Substitutions in a minibinder directed at a Uma2 family endonuclease

A protein surface that mixes nonpolar side chains, charged groups and exposed loop backbone poses a difficult chemical problem. A binder must cover the nonpolar parts while supplying partners for the polar groups that it separates from water. The target here, a bacterial Uma2 family endonuclease, presents such a surface to a helical minibinder of 94 residues. All structures and outcomes described are computational predictions, and none has been tested by experiment.

The target sequence is MDAALRWTIADLEVMPKVEGRRYEIIDGELYMSTQPHYHHQLTCNNVSFQLMSWDIKARIGQTVNAPGIIFADDDNVAPDVSWCSFKRLKDILRDDGKLHGAPELVIEVLSPGSTNELRDGKAKLKLYSRRGVEEYWILDWWSGRAEIYRRRFRQLRLVETLFKQDALTSPLLPGFTCRVADLFDYPSIELPETETPASKNTNGNNSKRKNQNGSTHK

The starting binder sequence is MEELEQFLENLLEKVQEDLKKVSEENLEKYVEEVIKILKDFFKENPNLSIYSPDEIQELEFIVIKIAAALFLKLGKKYKKYEKDFLEILKMVER

In silico complex, binder last:
Amino acid sequence: MDAALRWTIADLEVMPKVEGRRYEIIDGELYMSTQPHYHHQLTCNNVSFQLMSWDIKARIGQTVNAPGIIFADDDNVAPDVSWCSFKRLKDILRDDGKLHGAPELVIEVLSPGSTNELRDGKAKLKLYSRRGVEEYWILDWWSGRAEIYRRRFRQLRLVETLFKQDALTSPLLPGFTCRVADLFDYPSIELPETETPASKNTNGNNSKRKNQNGSTHK
Amino acid sequence: MEELEQFLENLLEKVQEDLKKVSEENLEKYVEEVIKILKDFFKENPNLSIYSPDEIQELEFIVIKIAAALFLKLGKKYKKYEKDFLEILKMVER
Repeated sequence: MDAALRWTIADLEVMPKVEGRRYEIIDGELYMSTQPHYHHQLTCNNVSFQLMSWDIKARIGQTVNAPGIIFADDDNVAPDVSWCSFKRLKDILRDDGKLHGAPELVIEVLSPGSTNELRDGKAKLKLYSRRGVEEYWILDWWSGRAEIYRRRFRQLRLVETLFKQDALTSPLLPGFTCRVADLFDYPSIELPETETPASKNTNGNNSKRKNQNGSTHK
Repeated sequence: MEELEQFLENLLEKVQEDLKKVSEENLEKYVEEVIKILKDFFKENPNLSIYSPDEIQELEFIVIKIAAALFLKLGKKYKKYEKDFLEILKMVER
């Protein structure tokens, strides 16, 4: 099989304009995502709150949600959360409002599914490793697990796997700490089952159907 | 579902190979043939609502890759066919 098409930022202009579709390019390969699960979004908010609470005290950098990062024409991503020191920000933020280089910390909130796991656990890990990211956190809202990668010998390596009972700290963020449980703190309310067209039968049939969860991608 | 996904993956691979060989004068006819194949495929598989949104998104992504490969080859002519592919994607989402 011959090599697949190599995608660049310019090629995104010809993409079919489907509402709610977002595209990333990693080493010339195209990735698509749709609206993420509510808990994915809550996890983004929770980690951003913990980091921003530290930011306003430390005053050495900024946390930003969903920043556009252009490493190159064929490496164009928007991670869920980033933290960048003001020192590095001066070097990489450009007048188009995007980062043209690696922030120190990148955070991805993993959605369930093998495609999402390969993207975040393999493709993005390689990307952030070769582009100079210092720490990469993968937050798995489904399992309540945090995988912490730190740069060792010029590449990102897994240094900790944390669970809800653990505290999260970082040498990038002196004095920062949060409970991993606080990252995965979601509403304790009873959620109704998602209805499908096939399950809406009003003519005497049992209308109970399987619960649909995790229908979104990051 | 795996059968549907495999058909579209095979079509994508065939399109990628064919685009290396198709002449400029035959390109639009080729694009029209791919559009017909896709429309016929989704007409013959109308019960997509039984699949999860994640499964449907996988099919959509393959269709989007096929469209993008054709559009890159078409250059400015891609706009002539954009509506056809949006129609196909609506057939997937229904």

Each variant is compared with the baseline, the best design up to that point, and every substitution is in the binder.

The first variant, with E to Q at position 58 and I to Q at position 64, shows far better predicted binding. The starting design has no reliable placement on the target, whereas this variant docks through helix 3, which carries both substitutions. Binder Q64 rests against target M15 and Y23 and forms hydrogen bonds to Y23 and the backbone of target P16. Binder Q58 makes no lasting contact. An amide can satisfy polar groups that isoleucine cannot, which suggests a role for Q64, but the two substitutions are not tested separately. Both enter the baseline.

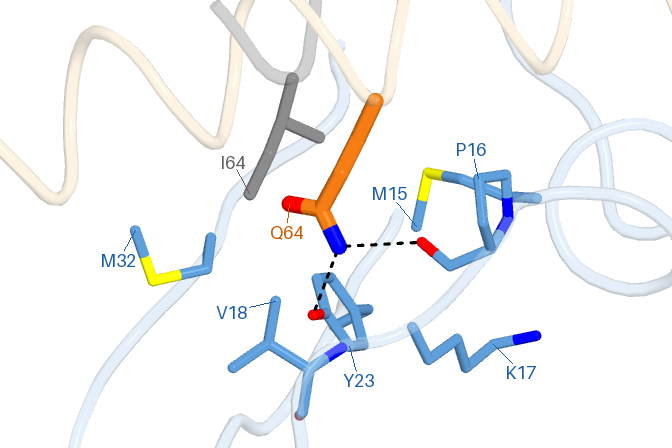
I to Q at position 64 near target M15, P16 and Y23, with the old side chain gray, the new one orange and target residues blue. Dashes in these pictures mark polar contacts in a single prediction; the discussion ignores those that don't recur across predictions.

On the next prediction, L to R at position 72 would leave binding about the same. The leucine, in helix 3, touches target A10, while the arginine lies against target D11 and forms a salt bridge with it. The new charge pair may simply offset the lost nonpolar contact. The baseline keeps leucine.

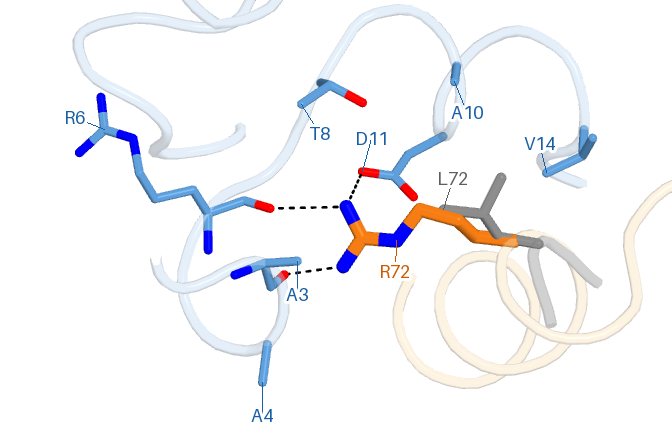
L to R at position 72, with target A10, D11 and V14.

There is reason to expect that A to Y at position 68 makes binding much weaker. This helix 3 alanine sits against target M15, and with tyrosine no dependable complex is predicted. The helix probably approaches the target too closely here to admit an aromatic ring. Alanine is retained.

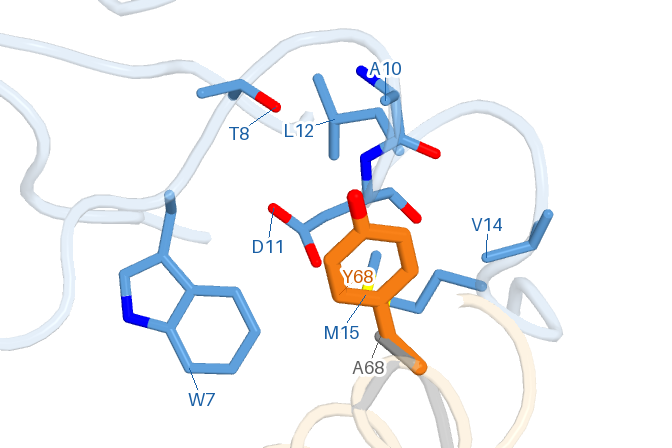
A to Y at position 68, laid onto the earlier pose beside target W7, D11 and M15.

With F to R at position 71, the modelled hold of the binder loosens greatly. The phenylalanine extends from helix 3 onto target V14 and P16, whereas the arginine variant finds no convincing placement. A charged group is presumably a poor cover for these two nonpolar residues, and the substitution is dropped.

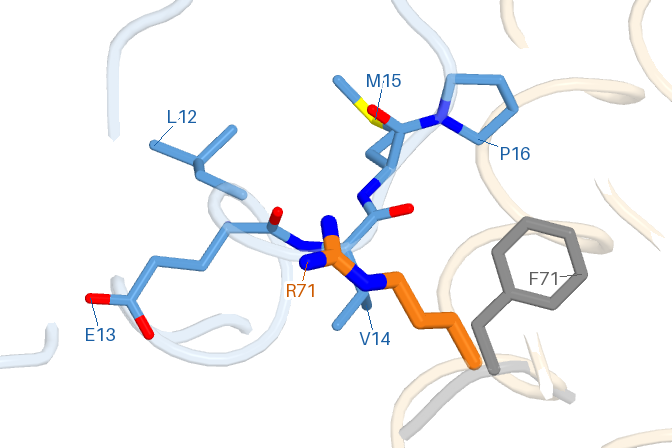
F to R at position 71, laid onto the earlier pose beside target V14, M15 and P16.

If the binder instead carries F to W at position 71, it is predicted to bind far less strongly. A well-defined complex is again lost, although tryptophan is aromatic. Taken together, the two variants suggest that target V14 and P16 select for size and shape as well as nonpolar character. Phenylalanine stays.

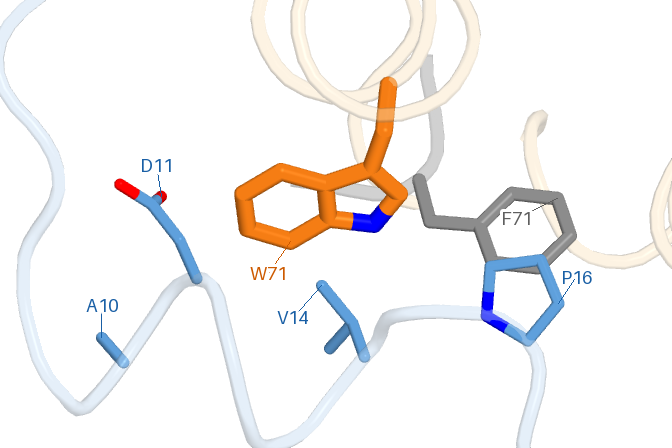
F to W at position 71, with target V14 and P16.

For Q to A at position 16 together with Q to D at position 64, the computed verdict is a loss. In helix 1, binder Q16 lies against target L5, which alanine only grazes. Binder D64 touches target P16 and pairs with target R21, but lacks the hydrogen bonds of the glutamine. The binder shifts, making new contacts with target W7 and D11 while binder A67 leaves target P16 and binder F71 leaves target V14. The salt bridge apparently fails to repay these changes, though neither substitution can be blamed alone. Neither is kept.

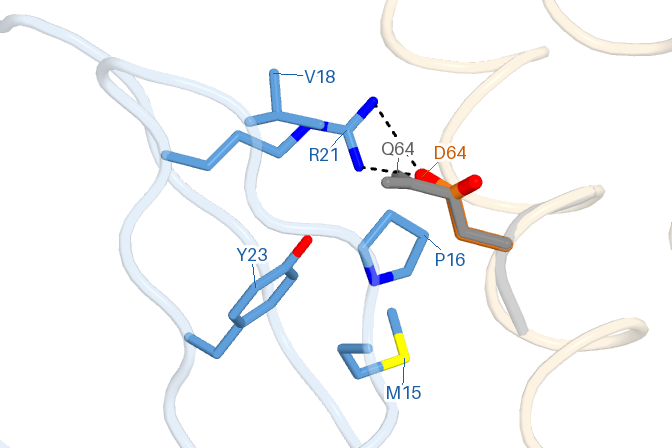
Q to D at position 64, with the old binder laid onto the new pose near target P16, R21 and Y23.

The variant with Q to E at position 64 and A to R at position 68 shows much poorer predicted binding. Both original residues contact target M15, and the variant cannot be placed with confidence. Glutamate lacks the hydrogen bond donor of the amide, and arginine adds bulk where tyrosine was already disfavored, so either could be responsible. The baseline is unchanged.

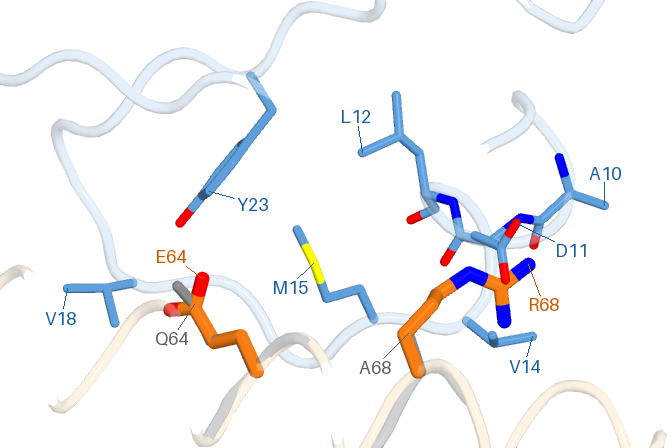
Q to E at position 64 and A to R at position 68, laid onto the earlier pose near target D11, M15 and Y23.

By prediction, Y to H at position 78 would make binding far weaker. The tyrosine, in helix 4, leans on target V14, and the histidine variant has no reliable binding mode. A smaller, more polar ring may cover the valine inadequately. Tyrosine is retained.

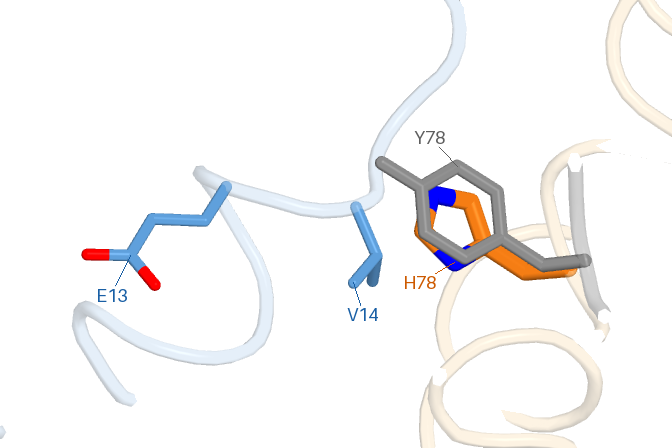
Y to H at position 78, with target E13 and V14.

There is reason to expect that E to R at position 13 makes binding stronger. Neither side chain at this helix 1 position contacts the target consistently, so the contacts do not explain the gain. Reversing the charge might favor approach to the acidic groups of the site, but this is conjecture. R13 joins the baseline.

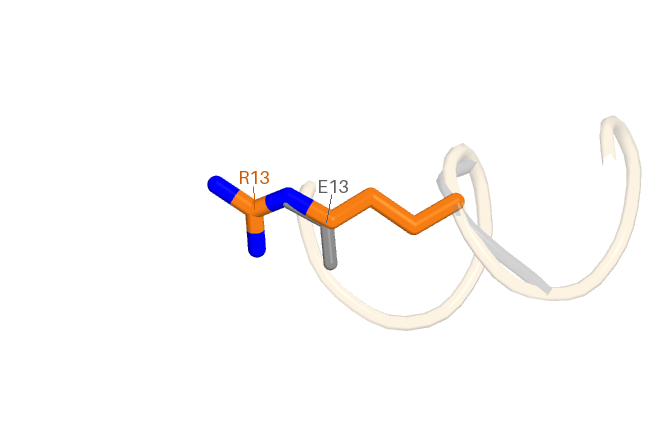
E to R at position 13, with the old binder laid onto the new pose and no target residue near enough to draw.

With L to S at position 12 and L to I at position 72, the predicted hold on the target loosens sharply. Binder L12 in helix 1 brushes target W7, whereas serine has no steady partner, and position 72 exchanges target A10 for D11. The binder shifts, and its Q16, F61 and K65 lose contacts with target L5, Y23 and L30, respectively. Serine removes nonpolar surface and branched isoleucine suits a helix less well than leucine, so both may contribute. Both leucines stay.

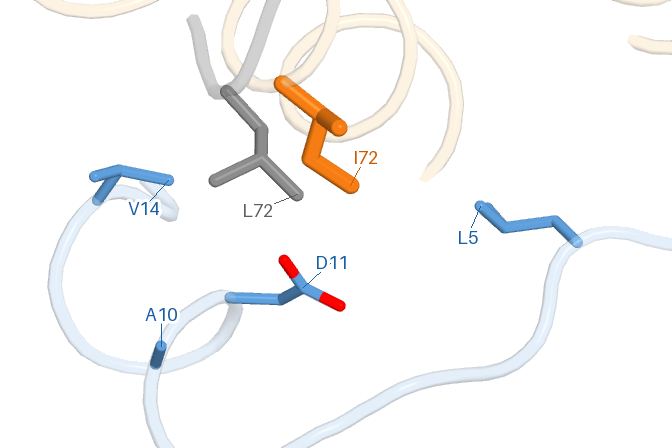
L to I at position 72, with target A10, D11 and V14.

If the binder carries E to I at position 9, it is expected to bind far more strongly. The glutamate in helix 1 has no stable contact, and the isoleucine only skims target D2 and L5, but the pose shifts. Binder L12 now meets target A4 and L5, and binder R13 forms a salt bridge with target D2. In exchange, binder Q16, Q57 and F61 give up contacts with target L5, R21 and Y23, respectively. Removing a negative charge near target D2 plausibly lets helix 1 settle against the amino-terminal segment of the target. I9 is carried forward.

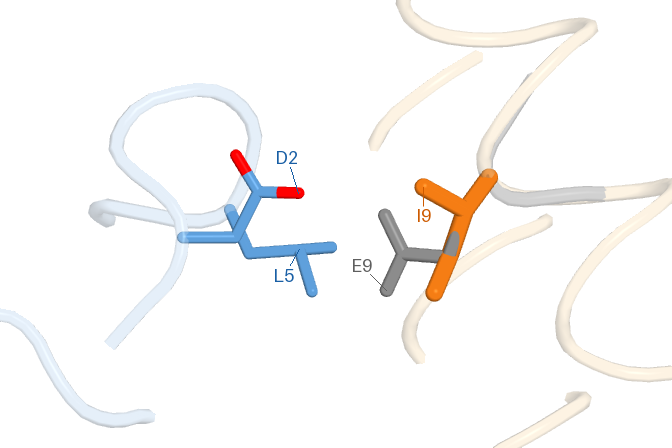
E to I at position 9, with the old binder laid onto the new pose near target D2 and L5.

For R to G at position 13 with F to L at position 61, the predicted verdict is a large loss. Glycine removes the salt bridge to target D2 and may destabilize helix 1. In helix 3, binder F61 spans target L30 and M32, while leucine reaches only L30. The two effects cannot be separated, and neither substitution is adopted.

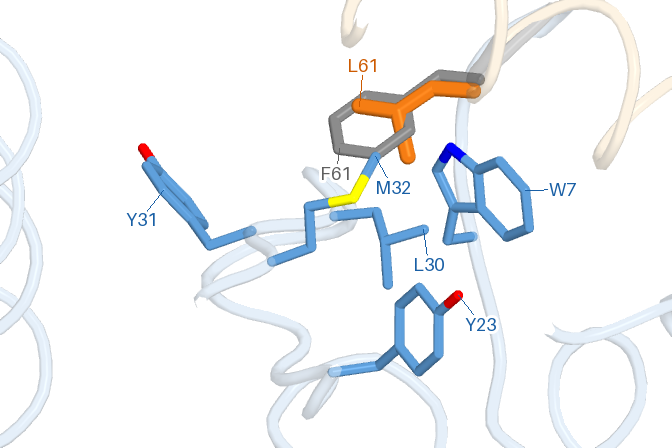
F to L at position 61, with target Y23, L30 and M32.

The variant with E to S at position 82 shows essentially unchanged predicted binding. The helix 4 glutamate has no persistent contact, and serine makes only a glancing one with target P16. The position appears peripheral, and the baseline keeps glutamate.

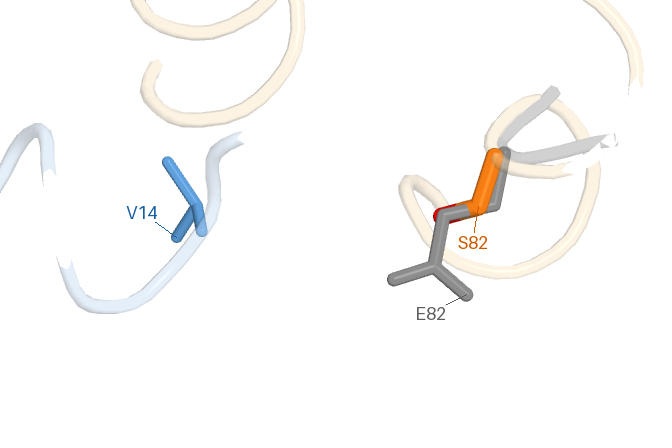
E to S at position 82, with target V14.

As modelled, K to F at position 65 would make binding much weaker. This helix 3 lysine lies along target L5, W7 and D11, forming a salt bridge with D11 and a hydrogen bond to the backbone of target R6. Phenylalanine touches the same three residues but makes neither polar interaction, and the binder adopts a different pose. Packing alone seems insufficient here, and lysine is retained.

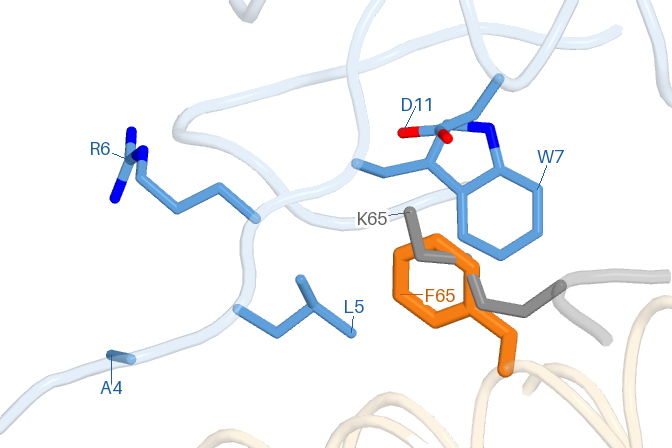
K to F at position 65, with target L5, R6, W7 and D11.

There is reason to expect that L to W at position 72 makes binding weaker. Both side chains contact target A10 and V14, but with tryptophan present, binder Y78 loses its contact with V14. Since flexible arginine was tolerated here on an earlier baseline, the rigid bulk of the ring may be what displaces Y78. Leucine remains.

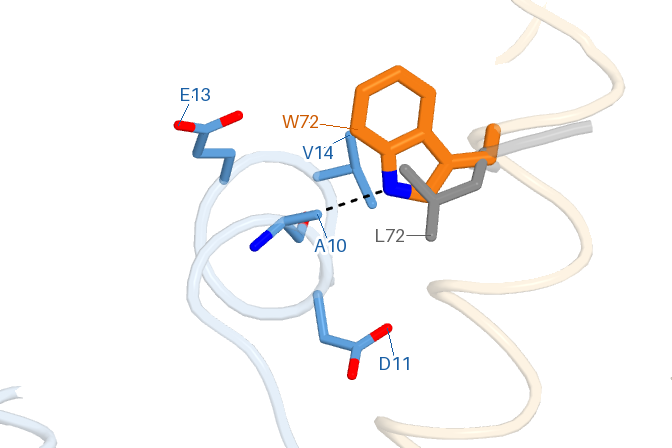
L to W at position 72, with target A10 and V14.

The best design overall combines E to I at position 9, E to R at position 13, E to Q at position 58 and I to Q at position 64. Its interface is modelled with confidence, and its predicted binding is far better than that of the starting design.

Its sequence is MEELEQFLINLLRKVQEDLKKVSEENLEKYVEEVIKILKDFFKENPNLSIYSPDEIQQLEFIVQKIAAALFLKLGKKYKKYEKDFLEILKMVER

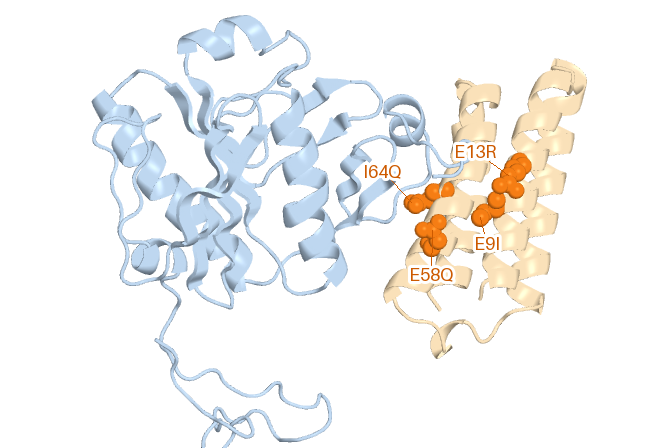
The final complex, with the target pale blue, the binder pale orange and side chains that differ from the start as orange spheres.

The predictions favor an interface carried by helix 3, with two polar anchors: an amide at position 64 for target Y23 and the P16 backbone, and a lysine at position 65 for target D11 and the R6 backbone. Around these they favor a small residue at 68, phenylalanine at 71, moderate bulk at 72 and tyrosine at 78 in helix 4, which together cover the target from A10 to P16. Binder F85, L86 and L89 also surround target P16, binder F61 covers target L30 and M32, and binder E60 and E93 pair with target R21, although none of these is tested alone. In helix 1, a nonpolar residue at 9 and a positive charge at 13, alongside binder L12, suit target D2, A4 and L5. The predictions argue against large side chains at 68, arginine or tryptophan at 71, tryptophan at 72, histidine at 78, and exchanging the charged group at 65 for a nonpolar ring.